Single replacements in a minibinder against a GIY-YIG nuclease family protein

The target is a GIY-YIG nuclease family protein from a Rhodospirillales bacterium: MALFGRGNDAPPVYAEPQDPKWVRASSGHFHRLVHIDPEEEGLSRASGVYVIWHSGVKPGWVYAGRSNDLATALHEAGNSDDIMSYEVHGGLFVTWALVKEEFQNGVLKYLTDTMRPHIANPAAAKIDDYPVPVLPPGSTG

The starting binder has 64 residues: DLEEIFSRRYLGPDASEEDVMEAVRLARREGAALLRFLYHSFWESGNFRLFRRAYRRVEAEEAQ

Predicted structure:
Amino acid sequence: MALFGRGNDAPPVYAEPQDPKWVRASSGHFHRLVHIDPEEEGLSRASGVYVIWHSGVKPGWVYAGRSNDLATALHEAGNSDDIMSYEVHGGLFVTWALVKEEFQNGVLKYLTDTMRPHIANPAAAKIDDYPVPVLPPGSTG
Amino acid sequence: DLEEIFSRRYLGPDASEEDVMEAVRLARREGAALLRFLYHSFWESGNFRLFRRAYRRVEAEEAQ
Repeated sequence: MALFGRGNDAPPVYAEPQDPKWVRASSGHFHRLVHIDPEEEGLSRASGVYVIWHSGVKPGWVYAGRSNDLATALHEAGNSDDIMSYEVHGGLFVTWALVKEEFQNGVLKYLTDTMRPHIANPAAAKIDDYPVPVLPPGSTG
Repeated sequence: DLEEIFSRRYLGPDASEEDVMEAVRLARREGAALLRFLYHSFWESGNFRLFRRAYRRVEAEEAQ
């Protein structure tokens, strides 16, 4: 069944989680939060969802968000003491997906519910949108 | 004011990559507040490429 049908007034069709195409660096690895340059990566005024996690012996999801200016969002994450506190636990990683604005709340709702990031995003706590299932970063290779 | 003293010692206009590497080593030992301070400082000064290079070199040292 094509999700790209004409005249799309129907409610979203639930399917298996889809790959939102989480971005990797040219090396094939995910970007490190502490030294990514979001403007160099073309994220000024880019719209989408982003996820931050830490690696190490006991990896964990740290934060998830959405923004219409991902460069500002990632810079603000690097300026957060709470988020940066996880850098020493195996390093902080970040990725994003250029999800259409109308689906961003649903994706963020799903990510928040399934990942339970260490640091709550107050905007995500207020989301009433129906969850839009997506694969987490790293599940496709 | 530790951030002011740290900035003067390591983050001046003549700071070398080696100075920044030492700042990164210290911040990684001292904790998140100093790491965030370094991140912010290099963002604001426009020298983020120097910070990125130094950070990656420190990571490479620690992996050896």

Every structure and effect described here comes from computational prediction, not from measurement.

The first variant, R28F, replaces the binder's Arg28, which forms a salt bridge from helix 2 to target Glu87. Predicted affinity is far lower than for the starting design, which remains the template, the best design so far on which each variant is built. The complex is no longer modelled reliably, probably because phenylalanine has no charge to pair with the glutamate.

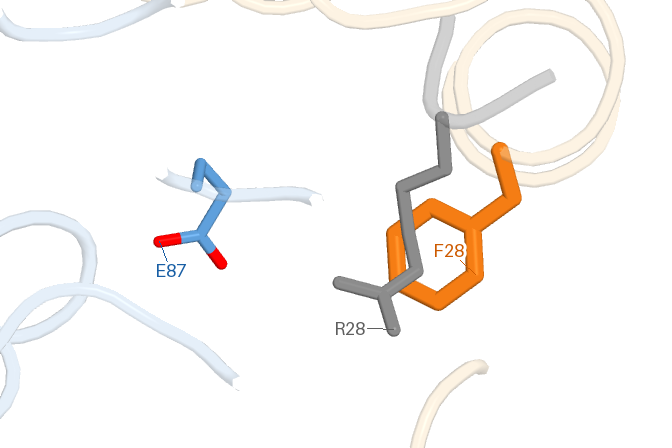
R28F beside target Glu87, with the old side chain in gray, the new one in orange and the target residue in blue. Each close-up shows one of several predicted models, with close polar atoms joined by dashes; some don't hold up in repeat predictions, and the text doesn't count them.

F48Y adds a hydroxyl to Phe48 in helix 4, whose ring rests against target His35 and Asp37. The replacement is expected to reduce affinity. The binder's placement becomes uncertain, so the tyrosine's contacts are unknown, but the site may lack room or a hydrogen-bond partner for the hydroxyl.

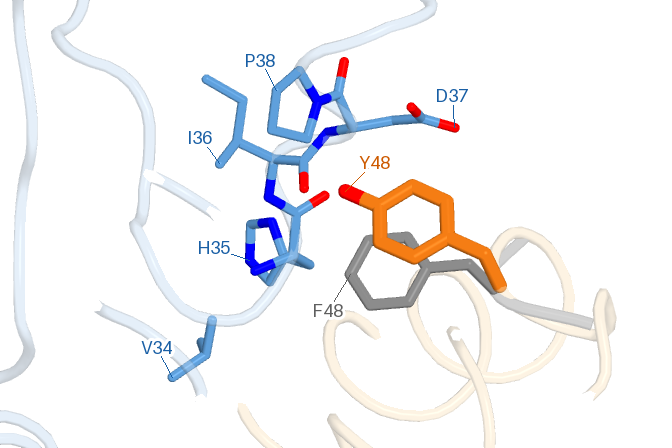
F48Y laid onto the template's pose, with target residues Val34 to Pro38.

Y55S shortens Tyr55 in helix 4, which lies against target Val34 and His35 and hydrogen-bonds to Glu87. Predicted affinity is much lower, and no dependable binding arrangement emerges. Serine keeps a hydroxyl but is presumably too short to reach the glutamate or cover the surface beneath the ring.

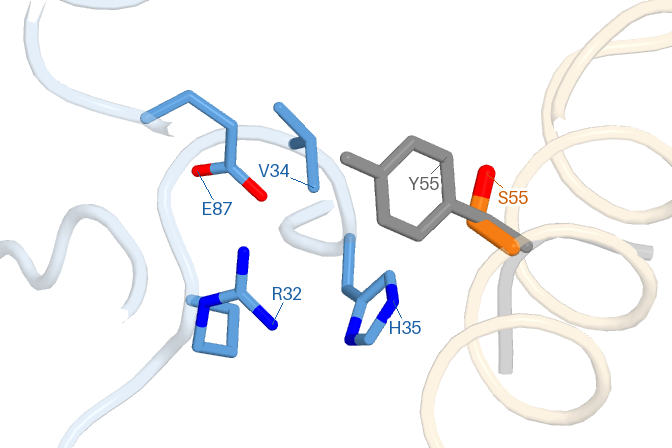
Y55S with target Arg32, Val34, His35 and Glu87.

Y55F keeps that ring and removes only the hydroxyl that bonds to target Glu87. This is expected to reduce affinity sharply. The variant cannot be placed with confidence, which suggests that the ring is insufficient without its hydrogen bond.

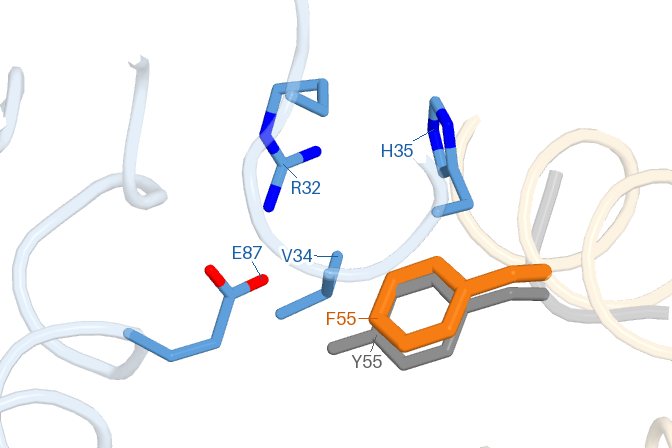
Y55F near target Arg32, Val34, His35 and Glu87.

R49E reverses the charge of Arg49 in helix 4, the salt-bridge partner of target Glu40. Predicted affinity is higher, and the variant becomes the template. Glu49 makes no lasting contact with the target, and binder Arg36 stops packing against target Asp81 while keeping its salt bridge there. These changes do not explain the gain, but they show that a modelled salt bridge can be dispensable.

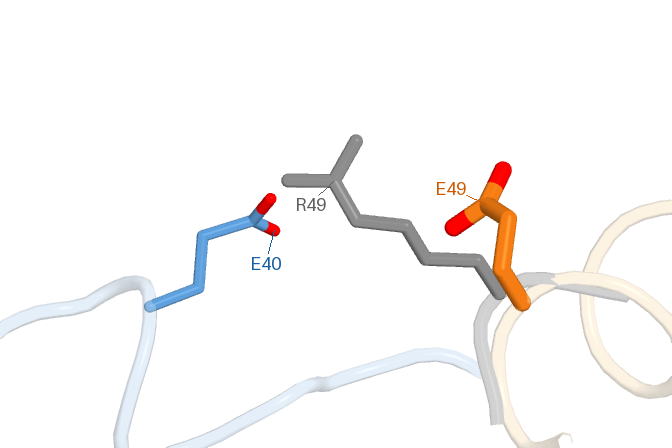
R49E beside target Glu40.

Y55N puts a small amide in place of the tyrosine that touches target Val34, His35 and Glu87. Against the new template, predicted affinity is far lower, and the complex is poorly defined. Asparagine can form hydrogen bonds but probably lacks the necessary reach and packing surface.

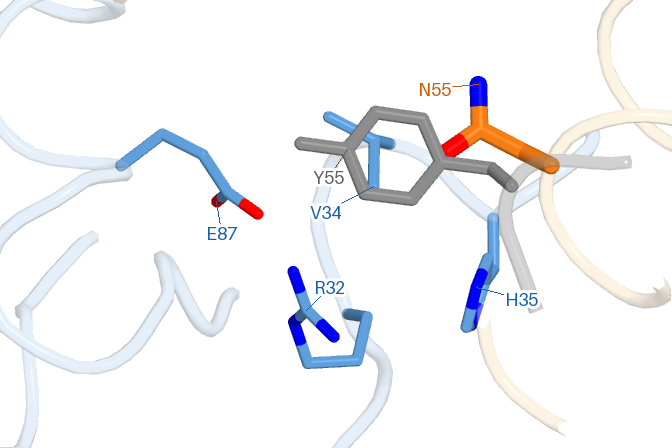
Y55N with target Arg32, Val34, His35 and Glu87.

Y55L exchanges the same tyrosine, with its ring on target Val34 and His35, for a branched hydrocarbon. A large reduction in affinity is expected, and no convincing pose is found. Together, the replacements at this position imply that the site needs a hydroxyl held out toward target Glu87 at the length of an aromatic ring.

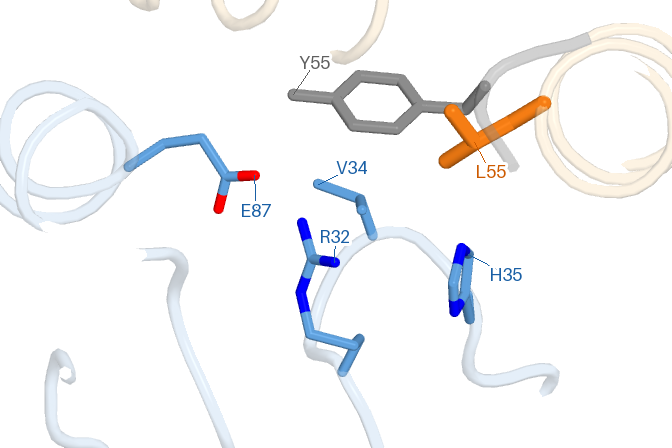
Y55L among target Arg32, Val34, His35 and Glu87.

W43N removes the indole of Trp43 in helix 3, which in this template covers target Asp37, Pro38 and His75. Predicted affinity is much lower. The binder has no reliable position on the target, plausibly because asparagine is too small to span this patch.

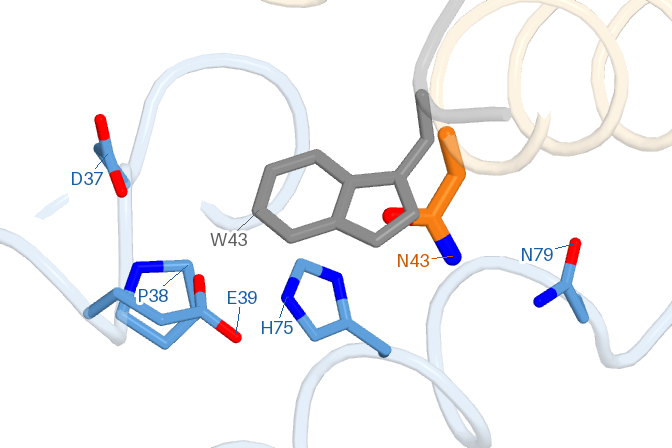
W43N with target Asp37, Pro38, Glu39, His75 and Asn79.

R36L alters Arg36 in helix 3, which leans on target Asn79 and forms a salt bridge with Asp81. The replacement is expected to reduce affinity greatly, and the binding geometry becomes uncertain. Leucine can mimic part of arginine's hydrocarbon stem, so the missing guanidinium group is a likely cause.

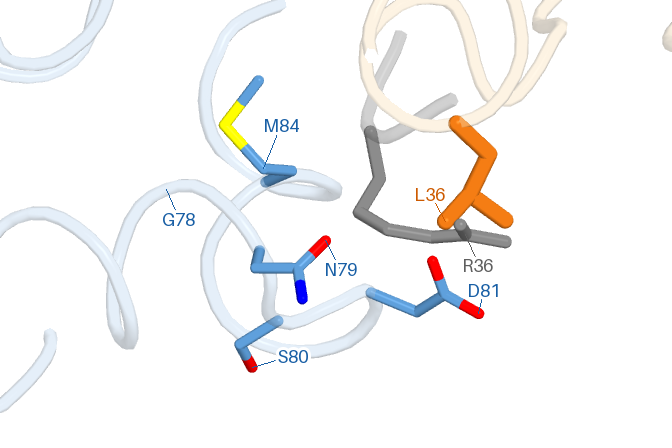
R36L laid onto the template's pose, with target Gly78 to Asp81 and Met84.

E59S changes Glu59 in helix 4, which forms a salt bridge with target Arg32 and a hydrogen bond with His35, while lying close to the like charge of Glu87. Predicted affinity is far lower, with no trustworthy model of the complex. The two favorable interactions apparently outweigh any repulsion that serine would relieve.

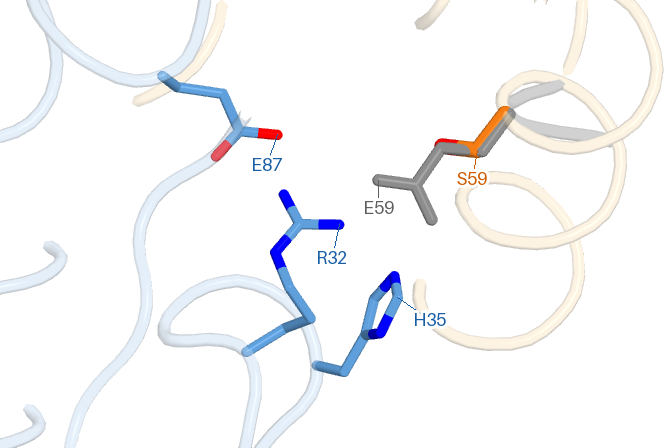
E59S laid onto the template's pose, with target Arg32, His35 and Glu87.

A33P introduces proline near the beginning of helix 3, where Ala33 only grazes target Asp81. It is expected to enhance affinity and joins R49E in the template. Pro33 is just as peripheral, but binder Leu35 gains packing against target Met84, and binder Arg36 against target Ser80. Proline is often accommodated in a helix's first turn, where its rigidity may help position neighboring side chains.

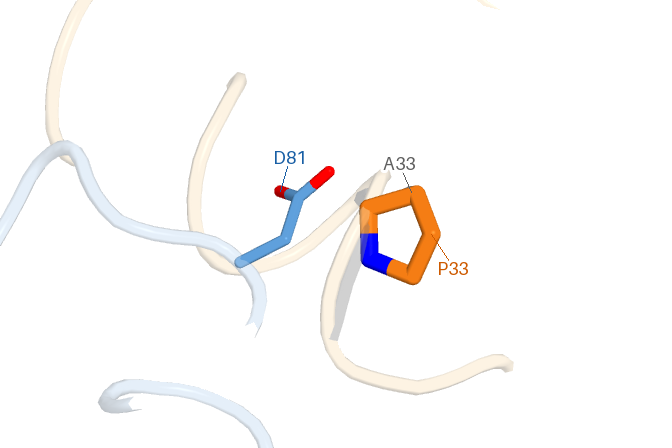
A33P beside target Asp81.

E44Y places an aromatic ring at Glu44 in helix 3, which has marginal contact with target His75. Predicted affinity is lower. Tyr44 finds no consistent partner, and although binder Tyr39 gains a hydrogen bond to target His75, the packing that came with A33P disappears, as does that of binder Trp43 on target Pro38. The cost may therefore arise indirectly, from a shift in how helix 3 sits.

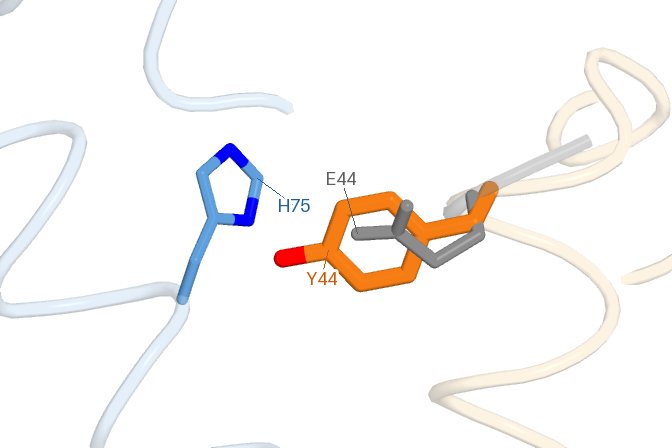
E44Y beside target His75.

R28K keeps the positive charge of the arginine that pairs with target Glu87. The variant has lower predicted affinity than the template. Lys28 merely brushes target Glu87 and Val88 and forms no salt bridge, suggesting that arginine's longer reach and forked tip matter as well as its charge.

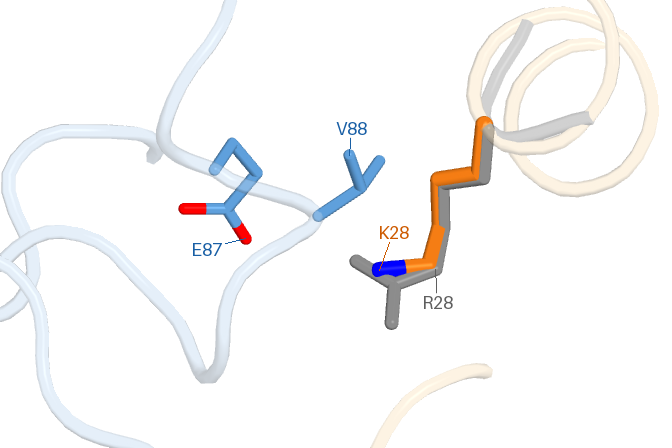
R28K with target Glu87 and Val88.

R36Q substitutes a neutral amide for Arg36, which now lies against target Asn79, Ser80, Asp81 and Met84 and retains its salt bridge to Asp81. Predicted affinity is much lower, and the pose is unresolved. The shorter, uncharged glutamine probably cannot maintain this network.

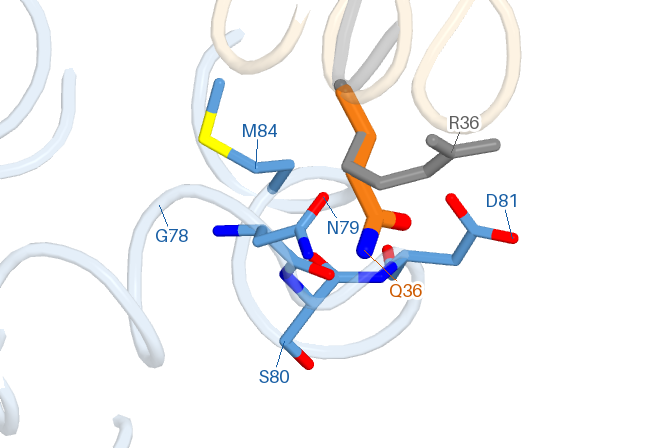
R36Q laid onto the template's pose, with target Gly78 to Asp81 and Met84.

W43Q replaces the tryptophan that now rests on target Pro38 and His75 and hydrogen-bonds to the latter. This is expected to reduce affinity. Gln43 still lies against target His75 and hydrogen-bonds to both His75 and Asn79, but no longer covers Pro38. Target Asp37 gains a salt bridge with binder Arg52 and loses its packing with binder Phe48. Glutamine seems to preserve more of the indole's role than the shorter asparagine, without making up for its broad surface.

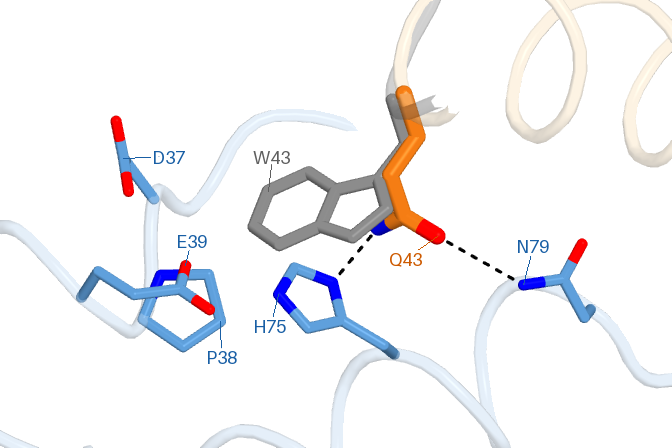
W43Q with target Asp37, Pro38, Glu39, His75 and Asn79.

R36K conserves the charge of the arginine that pairs with target Asp81 and contacts Asn79, Ser80 and Met84. Predicted affinity is far lower, and the binder cannot be positioned reliably. Since leucine and glutamine fare similarly, the site appears to depend on the shape and hydrogen bonding of the guanidinium group, beyond charge alone.

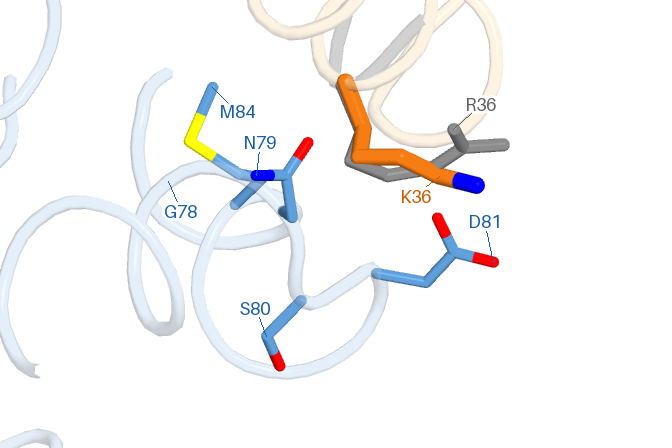
R36K with target Gly78 to Asp81 and Met84.

R56N shortens Arg56 in helix 4, which lies against target His35. The change is expected to reduce affinity substantially. Asn56 hydrogen-bonds to that histidine, and binder Phe51 gains packing against it. However, binder Leu35 and Arg36 lose their respective packing with target Met84 and Ser80, and binder Trp43 loses its hydrogen bond to target His75. The new local contacts may come at the expense of the fit along helix 3.

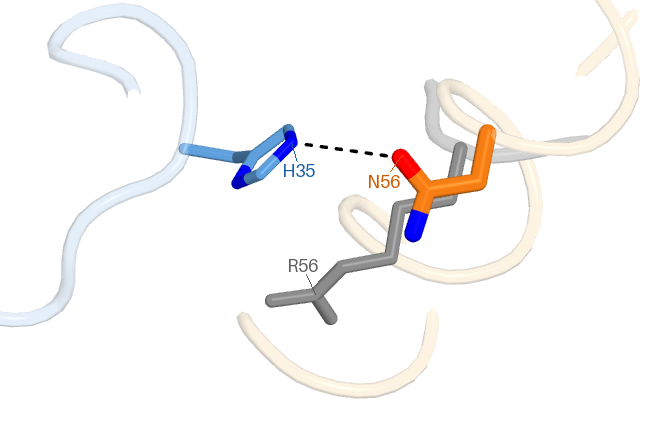
R56N beside target His35.

R28S trims the salt-bridge partner of target Glu87 to a small polar residue. Predicted affinity is much lower, and no credible complex is obtained. Serine and phenylalanine both cost more than lysine, consistent with a need for positive charge that arginine meets best.

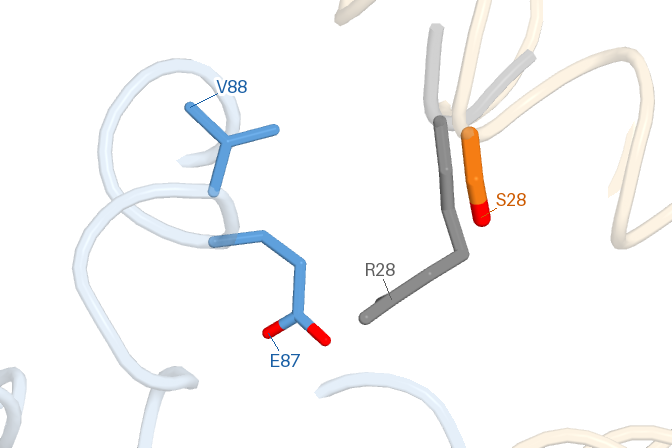
R28S with target Glu87 and Val88.

F42M puts a flexible hydrophobic side chain at Phe42 in helix 3, which has no persistent contact with the target. Predicted affinity is higher, and the replacement is kept. Met42 also stays off the interface, while packing is lost between binder Trp43 and target Pro38 and between binder Tyr55 and target His35. The contacts do not account for the improvement, although altered packing within the binder is one possibility.

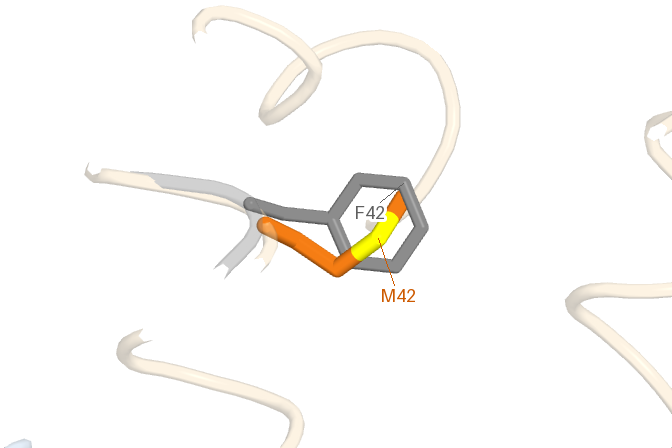
F42M, with no target residue close enough to be drawn.

The best design overall is R49E+A33P+F42M, with a confidently modelled interface and far higher predicted affinity than the starting binder: DLEEIFSRRYLGPDASEEDVMEAVRLARREGAPLLRFLYHSMWESGNFELFRRAYRRVEAEEAQ

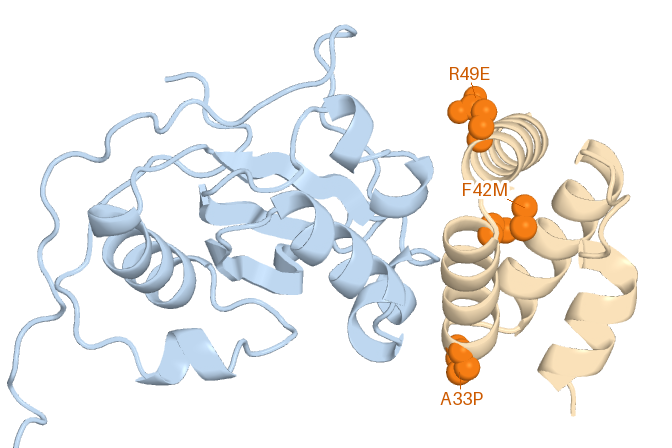
The final complex, with the target in pale blue, the binder in pale orange and the side chains of Pro33, Met42 and Glu49 as orange spheres.

Against this target, the predictions favor a binder with precisely matched polar side chains: arginine at 28 for target Glu87, arginine at 36 for target Asp81 and its neighbors, and glutamate at 59 for target Arg32 and His35. They also favor large packing surfaces, with tryptophan at 43 against target His75, phenylalanine at 48 against His35 to Asp37, and arginine at 56 against His35. Tyrosine at 55 serves both purposes, covering target Val34 and hydrogen-bonding to Glu87. Binder Ala32, Leu35, Tyr39, His40 and Arg52 also contact the target, but their preferences are untested.

The predictions disfavor shortening or neutralizing the tested anchor residues, and even the conservative replacements R28K, R36K, F48Y and Y55F lower predicted affinity. The favored changes lie at or beyond the edge of the interface, with proline at 33, methionine at 42 and glutamate at 49, although the edge is selective too, and tyrosine at 44 is best avoided.